Student: What is the target, and where does the nanobody sit on it?

Tutor: It is a bacterial coil-containing protein, possibly just one domain. The site combines strands bearing aromatic and methionine side chains with loops rich in acidic residues. All structures and effects on binding here come from a predictive model, not from experiments.

Student: The target sequence is MITDFELEEIEARCANASPGPWKAYIEGRDHESGSDFIMTGSDEDIEMLGATVADYDFIANAKQDIPRLVAEIRRLRNELIK

The starting nanobody is QVQLVESGGGSVQAGGSLRLSCAASGVDSNTRELGWFRQAPGKQREFVAAIRVRSGNTYYADSVKGRFTITRDNAKNTMYLQMDSLKPEDTAVYYCNALVRTSGPEAEKYWGQGTQVTVSS

In silico complex, binder last:
């Protein structure tokens, strides 16, 4: 079972990463780039050598998905503790 | 807003070289990538080369790797495409473009008017 301490560590990694939201741009798919990269909410884009389209999509969406999952875990735990 | 003007197009024999220029104005930190696309008669516009503004990383279509080189002169806000070992298949209108962040992780492309490159056999 994921502990409260582990949830805090997961949230800290999300908070310390480049600000969101993140969006993957894939050459030939998104038409808005000649390269593959993740655009963040900062001036820093992420370029990944060796990454697949699926890797880009997974990593970009994780910035939004992980905080949502943590919040849902906490909500469900609060329901159980009543 | 980013504005792009291409130059340096012309006619050349196969095996020859040309250097295209793209004068860019309105470039700021939202301008993330500069690049070249081309469109041959009766074909879809296709990617040729790109340079990431901050990292300087370059990307090339397989059909031009080893023959074309993209570079950028920050002092002049000018991007270049050096085209060597030209083939008749390289005949096209060449467009420079910029990928510009508009809000959050969203971006748009801006295009120049194009410059003609003709390679004779």
């Amino acid at each position: 079972m994921i502990t409260d301490f582990e949830l805090e560590e997961i949230e800290a990694r999300c908070a310390n990463a480049s600000p969101g939201p993140w969006k993957a741009y894939i050459e030939g798919r998104d038409h808005e780039s000649g390269s593959d990269f993740i655009m963040t909410g900062s001036d820093e884009d992420i370029e990944m050598l060796g990454a697949t389209v699926a890797d880009y999509d997974f990593i970009a969406n994780a910035k939004q998905d992980i905080p949502r999952l943590v919040a849902e875990i906490r909500r469900l735990r609060n329901e159980l503790i009543k | 807003q980013v504005q792009l003007v291409e130059s340096g197009g012309g006619s050349v024999q196969a095996g020859g070289s040309l250097r295209l220029s793209c004068a860019a104005s309105g470039v700021d930190s939202n301008t993330r990538e500069l690049g070249w696309f081309r469109q041959a008669p009766g074909k879809q516009r296709e990617f040729v080369a790109a340079i990431r503004v901050r990292s300087g990383n370059t990307y090339y279509a397989d059909s031009v790797k080893g023959r074309f080189t993209i570079t950028r002169d920050n002092a002049k806000n000018t991007m270049y495409l050096q085209m060597d070992s030209l083939k008749p298949e390289d005949t096209a209108v060449y467009y420079c473009n910029a990928l510009v962040r508009t809000s959050g992780p969203e971006a748009e492309k801006y295009w120049g008017q194009g410059t003609q490159v003709t390679v004779s056999s």

Numbering runs sequentially along each chain, without an antibody scheme. What does the first trial, L99F, G104Q and P105V in CDR3, do?

Tutor: It is predicted to be tolerated, with no real gain, so the starting design remains the parent, the design to beat. F99 adds target Y25 and H31 to its contact with target F37, Q104 reaches P21, and V105 adds T40. Binder A107 loses its hold on Y25, perhaps cancelling those gains.

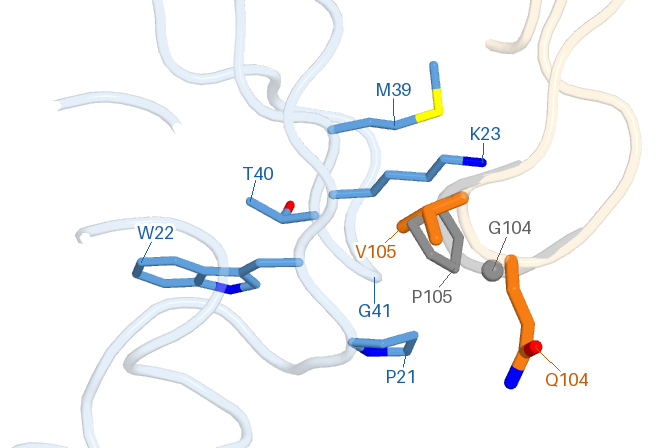
P105V and G104Q near target P21, M39 and T40, with old side chains gray, new ones orange and target residues blue. In every panel, a dashed line is a polar contact in that particular model; the text follows the consensus of the predictions, so the two can differ.

Student: What about R52H and N57G in CDR2, with L99G?

Tutor: The variant is far less likely to bind, by the model, and has no reliable pose. In the parent, R52 forms a salt bridge with target D45, N57 hydrogen-bonds to E47, and L99 rests against target F37. Histidine is shorter and mostly neutral, and glycine has no side chain, so all these could suffer.

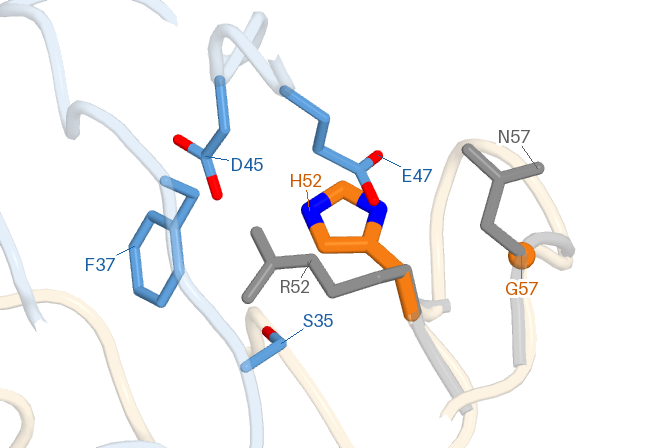
R52H and N57G, overlaid on the parent's pose, near target F37, D45 and E47.

Student: And R52N, L99I and E106K?

Tutor: These are predicted to be very damaging, leaving no dependable pose. Asparagine lacks the charge R52 offers target D45, while K106 puts a positive charge where glutamate pairs with target K23. Either could be responsible.

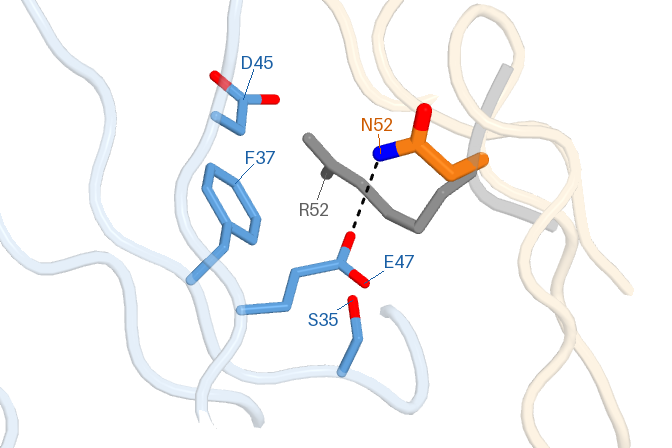
R52N beside target F37, D45 and E47.

Student: How do N57L, P105V and K109S fare?

Tutor: The modelled interface improves, and this becomes the parent. L57 trades a hydrogen bond to target E47 for packing against it. V105 adds T40 while keeping the backbone bond to Y25. S109 gives up lysine's contacts with target H31 and E32, and framework R45 now pairs with E32. The credit cannot be divided.

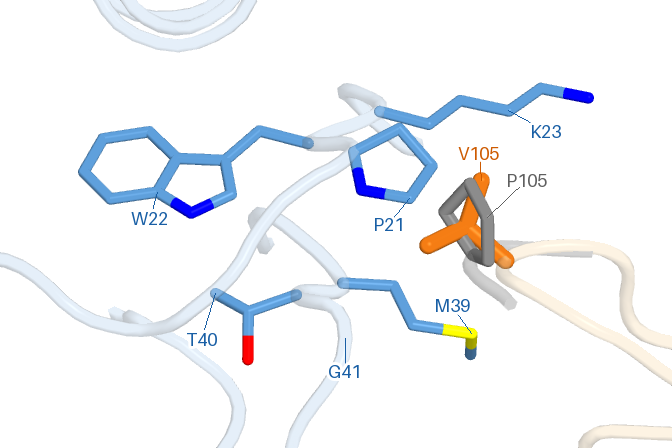
P105V among target P21, K23, M39 and T40.

Student: Suppose we add L99F and G104Q to that?

Tutor: The result is predicted to bind better and becomes the parent. F99 extends from target H31 and F37 to Y25, an aromatic cluster that plausibly suits a ring. Q104 lies against P21, where glycine only grazes M39. The first trial includes both without benefit, so N57L or K109S apparently matters too.

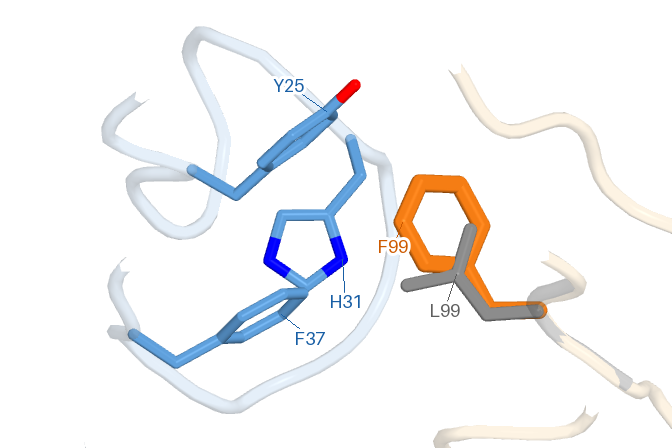
L99F with target Y25, H31 and F37.

Student: What follows from R32G in CDR1, with S55Y and V105I?

Tutor: The modelled interface deteriorates sharply, with no trustworthy pose. Glycine cannot reproduce R32's salt bridge to target D45 or its bond to the S42 backbone. Tyrosine may also be too large where S55 bonds to E47.

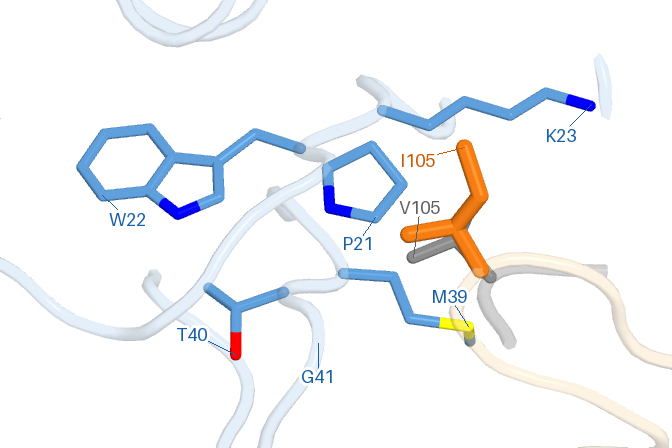
V105I near target P21, K23, M39 and T40.

Student: And R32L, R52F and Y59R?

Tutor: They are predicted to be very harmful, and no pose is convincing. Hydrophobic residues replace both arginines that pair with target D45, and R52's bridge to E47 goes too. Y59's ring, which lies on target G34 and S35, is also removed.

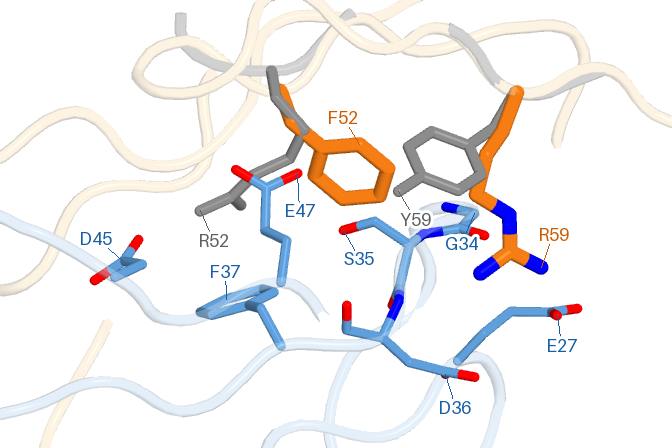
R52F and Y59R, overlaid on the parent's pose, near target G34, S35, D45 and E47.

Student: What about R32Y with S55N?

Tutor: This pair is predicted to bind much worse, with no settled pose. Both can still hydrogen-bond, but tyrosine offers target D45 no positive charge, and asparagine may not reproduce serine's fit against E47.

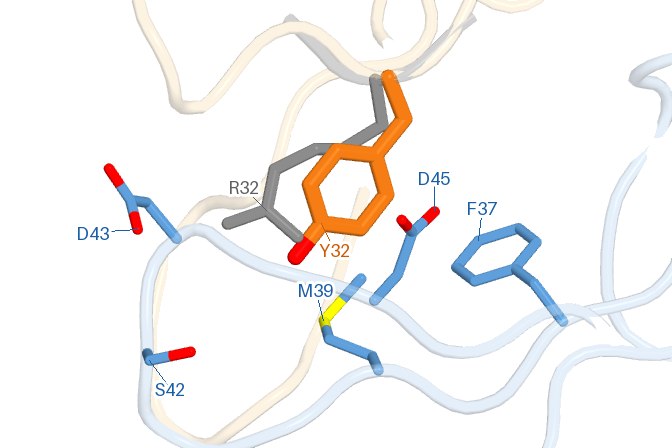
R32Y near target S42, D43 and D45.

Student: And R32L with R52N?

Tutor: Binding becomes far less likely, by the model, which cannot place the nanobody with confidence. Only the arginines facing target D45 change, so at least one appears important, probably for its charge and reach.

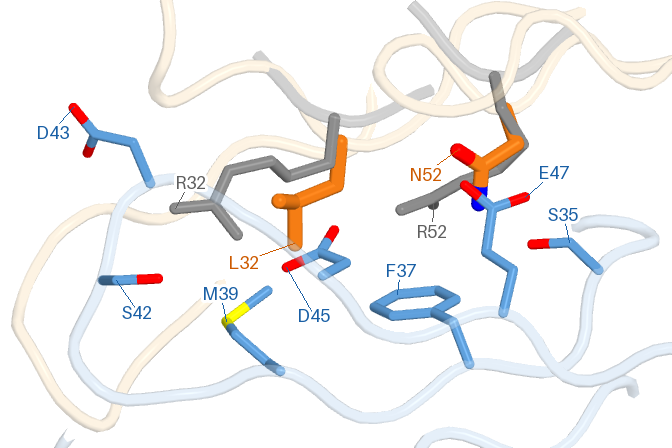
R52N and R32L, overlaid on the parent's pose, near target D43, D45 and E47.

Student: How about E33D, R54K and F99W?

Tutor: Though chemically conservative, they are predicted to be severely damaging, and no reliable pose emerges. In the parent, E33 bonds to target S33 and S35, and R54 pairs with E44. Shorter side chains might fall short, or tryptophan might crowd the aromatic cluster.

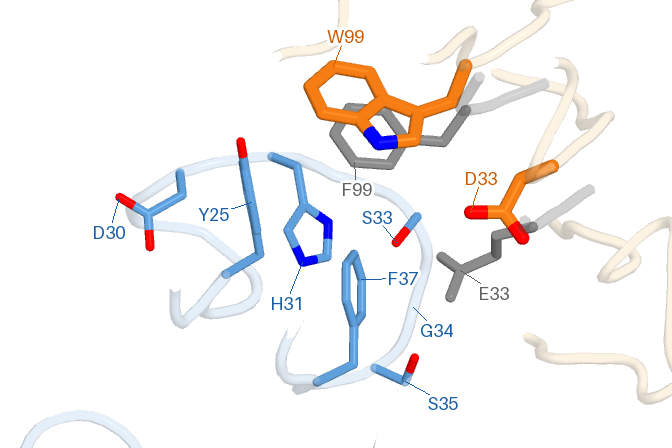
F99W and E33D near target Y25, H31, S33, S35 and F37.

Student: What do S29H and R101Q do?

Tutor: They are predicted to be harmful. H29 still touches target D43 but loses serine's hydrogen bond to it. Q101 stays against M39 but loses the salt bridge to D43. That aspartate seems to need polar partners, beyond mere contact.

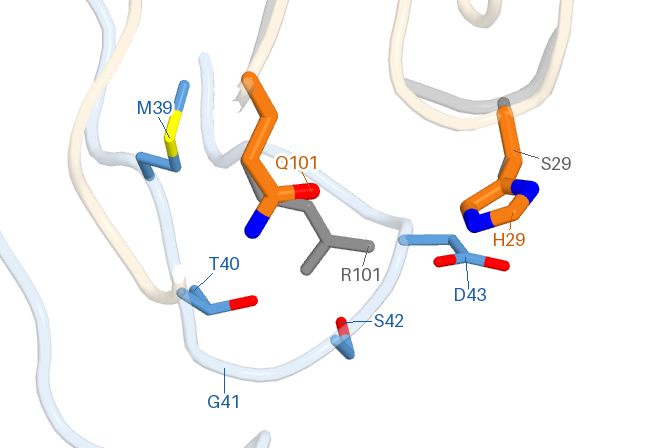
R101Q and S29H near target M39 and D43.

Student: And S55D, Y59R and A107T?

Tutor: The variant is predicted to bind far worse and lacks a credible pose. D55 would bring a negative charge beside target E47, probably repelling it. Y59's packing is at risk as well, as is A107's close fit against target Y25.

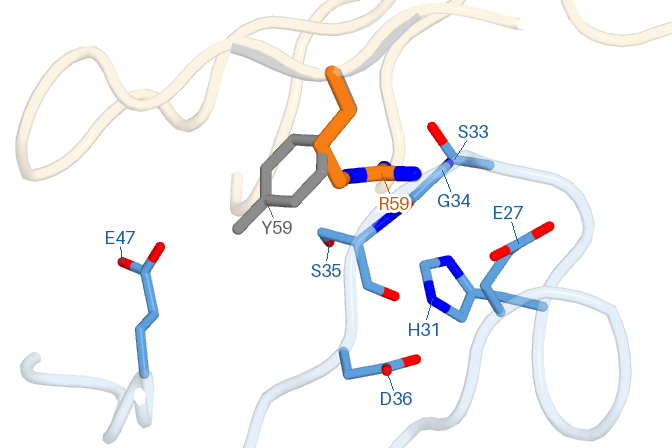
Y59R, overlaid on the parent's pose, near target G34, S35 and E47.

Student: What happens with S29D, R32K and S55A?

Tutor: The modelled interface deteriorates greatly. K32 keeps the salt bridge to target D45, but its backbone partner shifts from S42 to D43. D29 loses contact with D43, plausibly through repulsion, and A55 cannot bond to E47. Binder R101 also loses its bridge to D43.

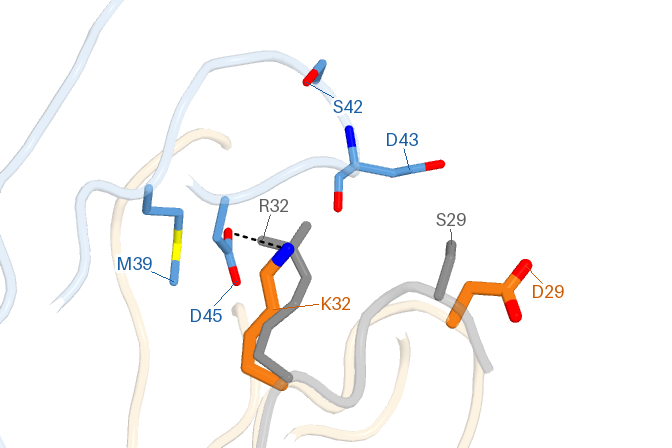
R32K and S29D near target S42, D43 and D45.

Student: And R32K with S55W?

Tutor: That is predicted to be very damaging, with no dependable pose. Since lysine can reach target D45 in the previous trial, I suspect the bulky tryptophan beside E47, though lysine may contribute.

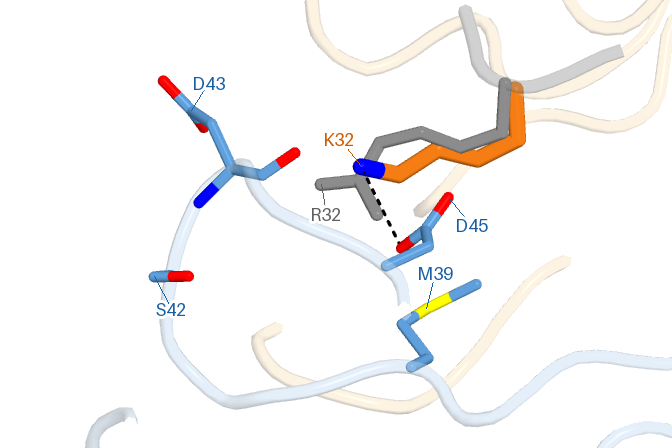
R32K beside target S42, D43 and D45.

Student: How do A50K, Y59F and V105W fare?

Tutor: By the model, they make binding much less likely. K50 gains a hydrogen bond to target S35, but F59 loses G34, and W105 leaves M39 and T40 while reaching Q64. The S55 bond to target E47 and the R101 bridge to D43 vanish, suggesting that added bulk shifts the binder.

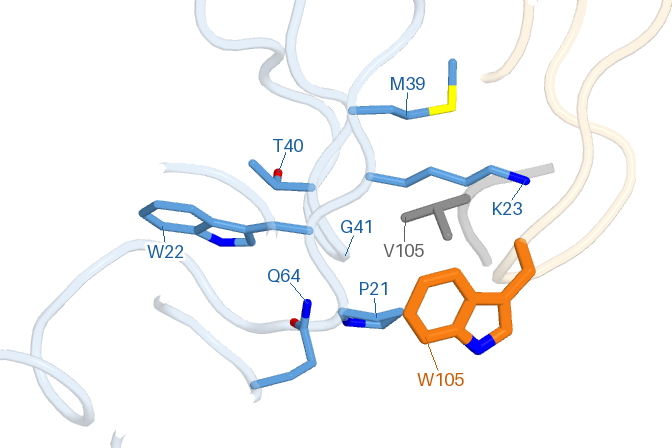
V105W among target P21, K23, M39 and Q64.

Student: What about F99V and V105I?

Tutor: These are predicted to be highly harmful. V99 touches target H31 and S33 but loses Y25 and F37, and I105 loses M39 and T40. New hydrogen bonds elsewhere apparently cannot replace that packing.

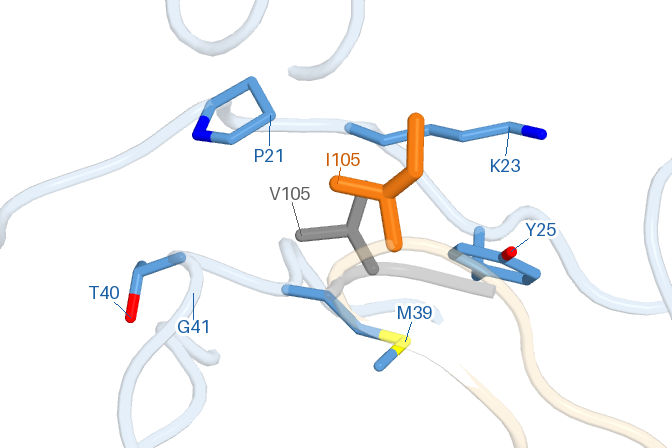
V105I near target P21, K23, M39 and T40.

Student: And F99L, Q104G and V105T?

Tutor: The variant is predicted to bind worse. L99 loses target Y25, G104 loses P21, and T105, shaped like valine but more polar, loses T40. The first two undo earlier replacements, so threonine's own effect is unclear.

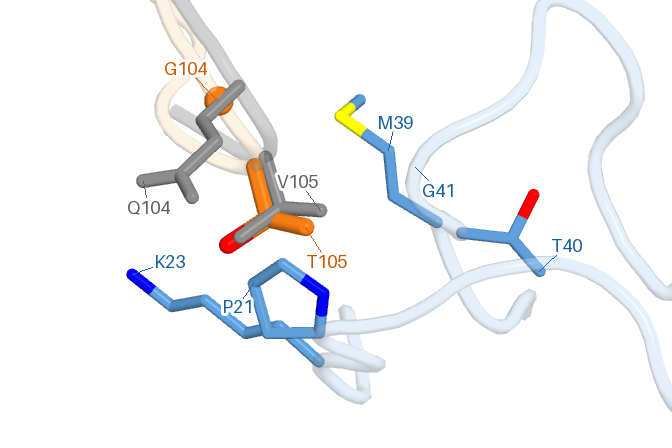
V105T and Q104G near target P21, M39 and T40.

Student: Which design comes out best?

Tutor: The parent from the fifth trial, carrying N57L, L99F, G104Q, P105V and K109S. It is predicted to bind far better than the start, with a moderately confident interface.

Its sequence is QVQLVESGGGSVQAGGSLRLSCAASGVDSNTRELGWFRQAPGKQREFVAAIRVRSGLTYYADSVKGRFTITRDNAKNTMYLQMDSLKPEDTAVYYCNAFVRTSQVEAESYWGQGTQVTVSS

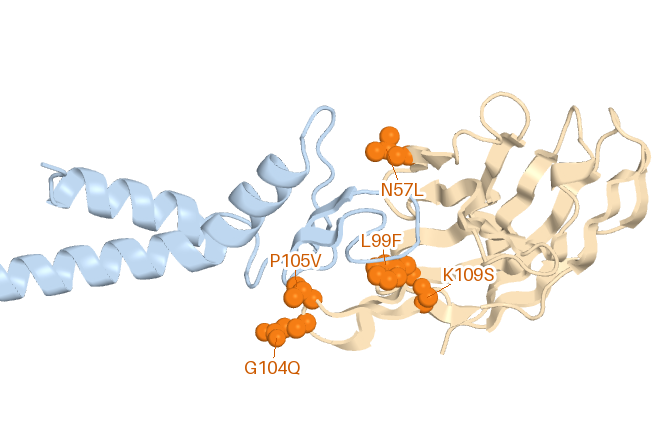
The final complex, with the target pale blue, the binder pale orange and the changed side chains as orange spheres.

Student: So what does this target want from a binder?

Tutor: The predictions favor positive and hydrogen-bonding side chains facing the target's acidic stretch from D43 to E47: arginines at binder positions 32, 52, 54 and 101, and small serines at 29 and 55. Binder E33 and Y59 hold the target loop from S33 to S35, and E106 pairs with target K23.

Elsewhere they favor fitted packing: phenylalanine at 99 against target Y25, H31 and F37, valine at 105 against M39 and T40, and glutamine at 104 against P21, alongside binder L57 and S109. Backbone bonds from 105 and 107 secure target Y25.

They disfavor removing the arginines, placing acids beside target D43 or E47, and enlarging 55 or 105. Since replacements always come in groups, each single-position preference remains an inference.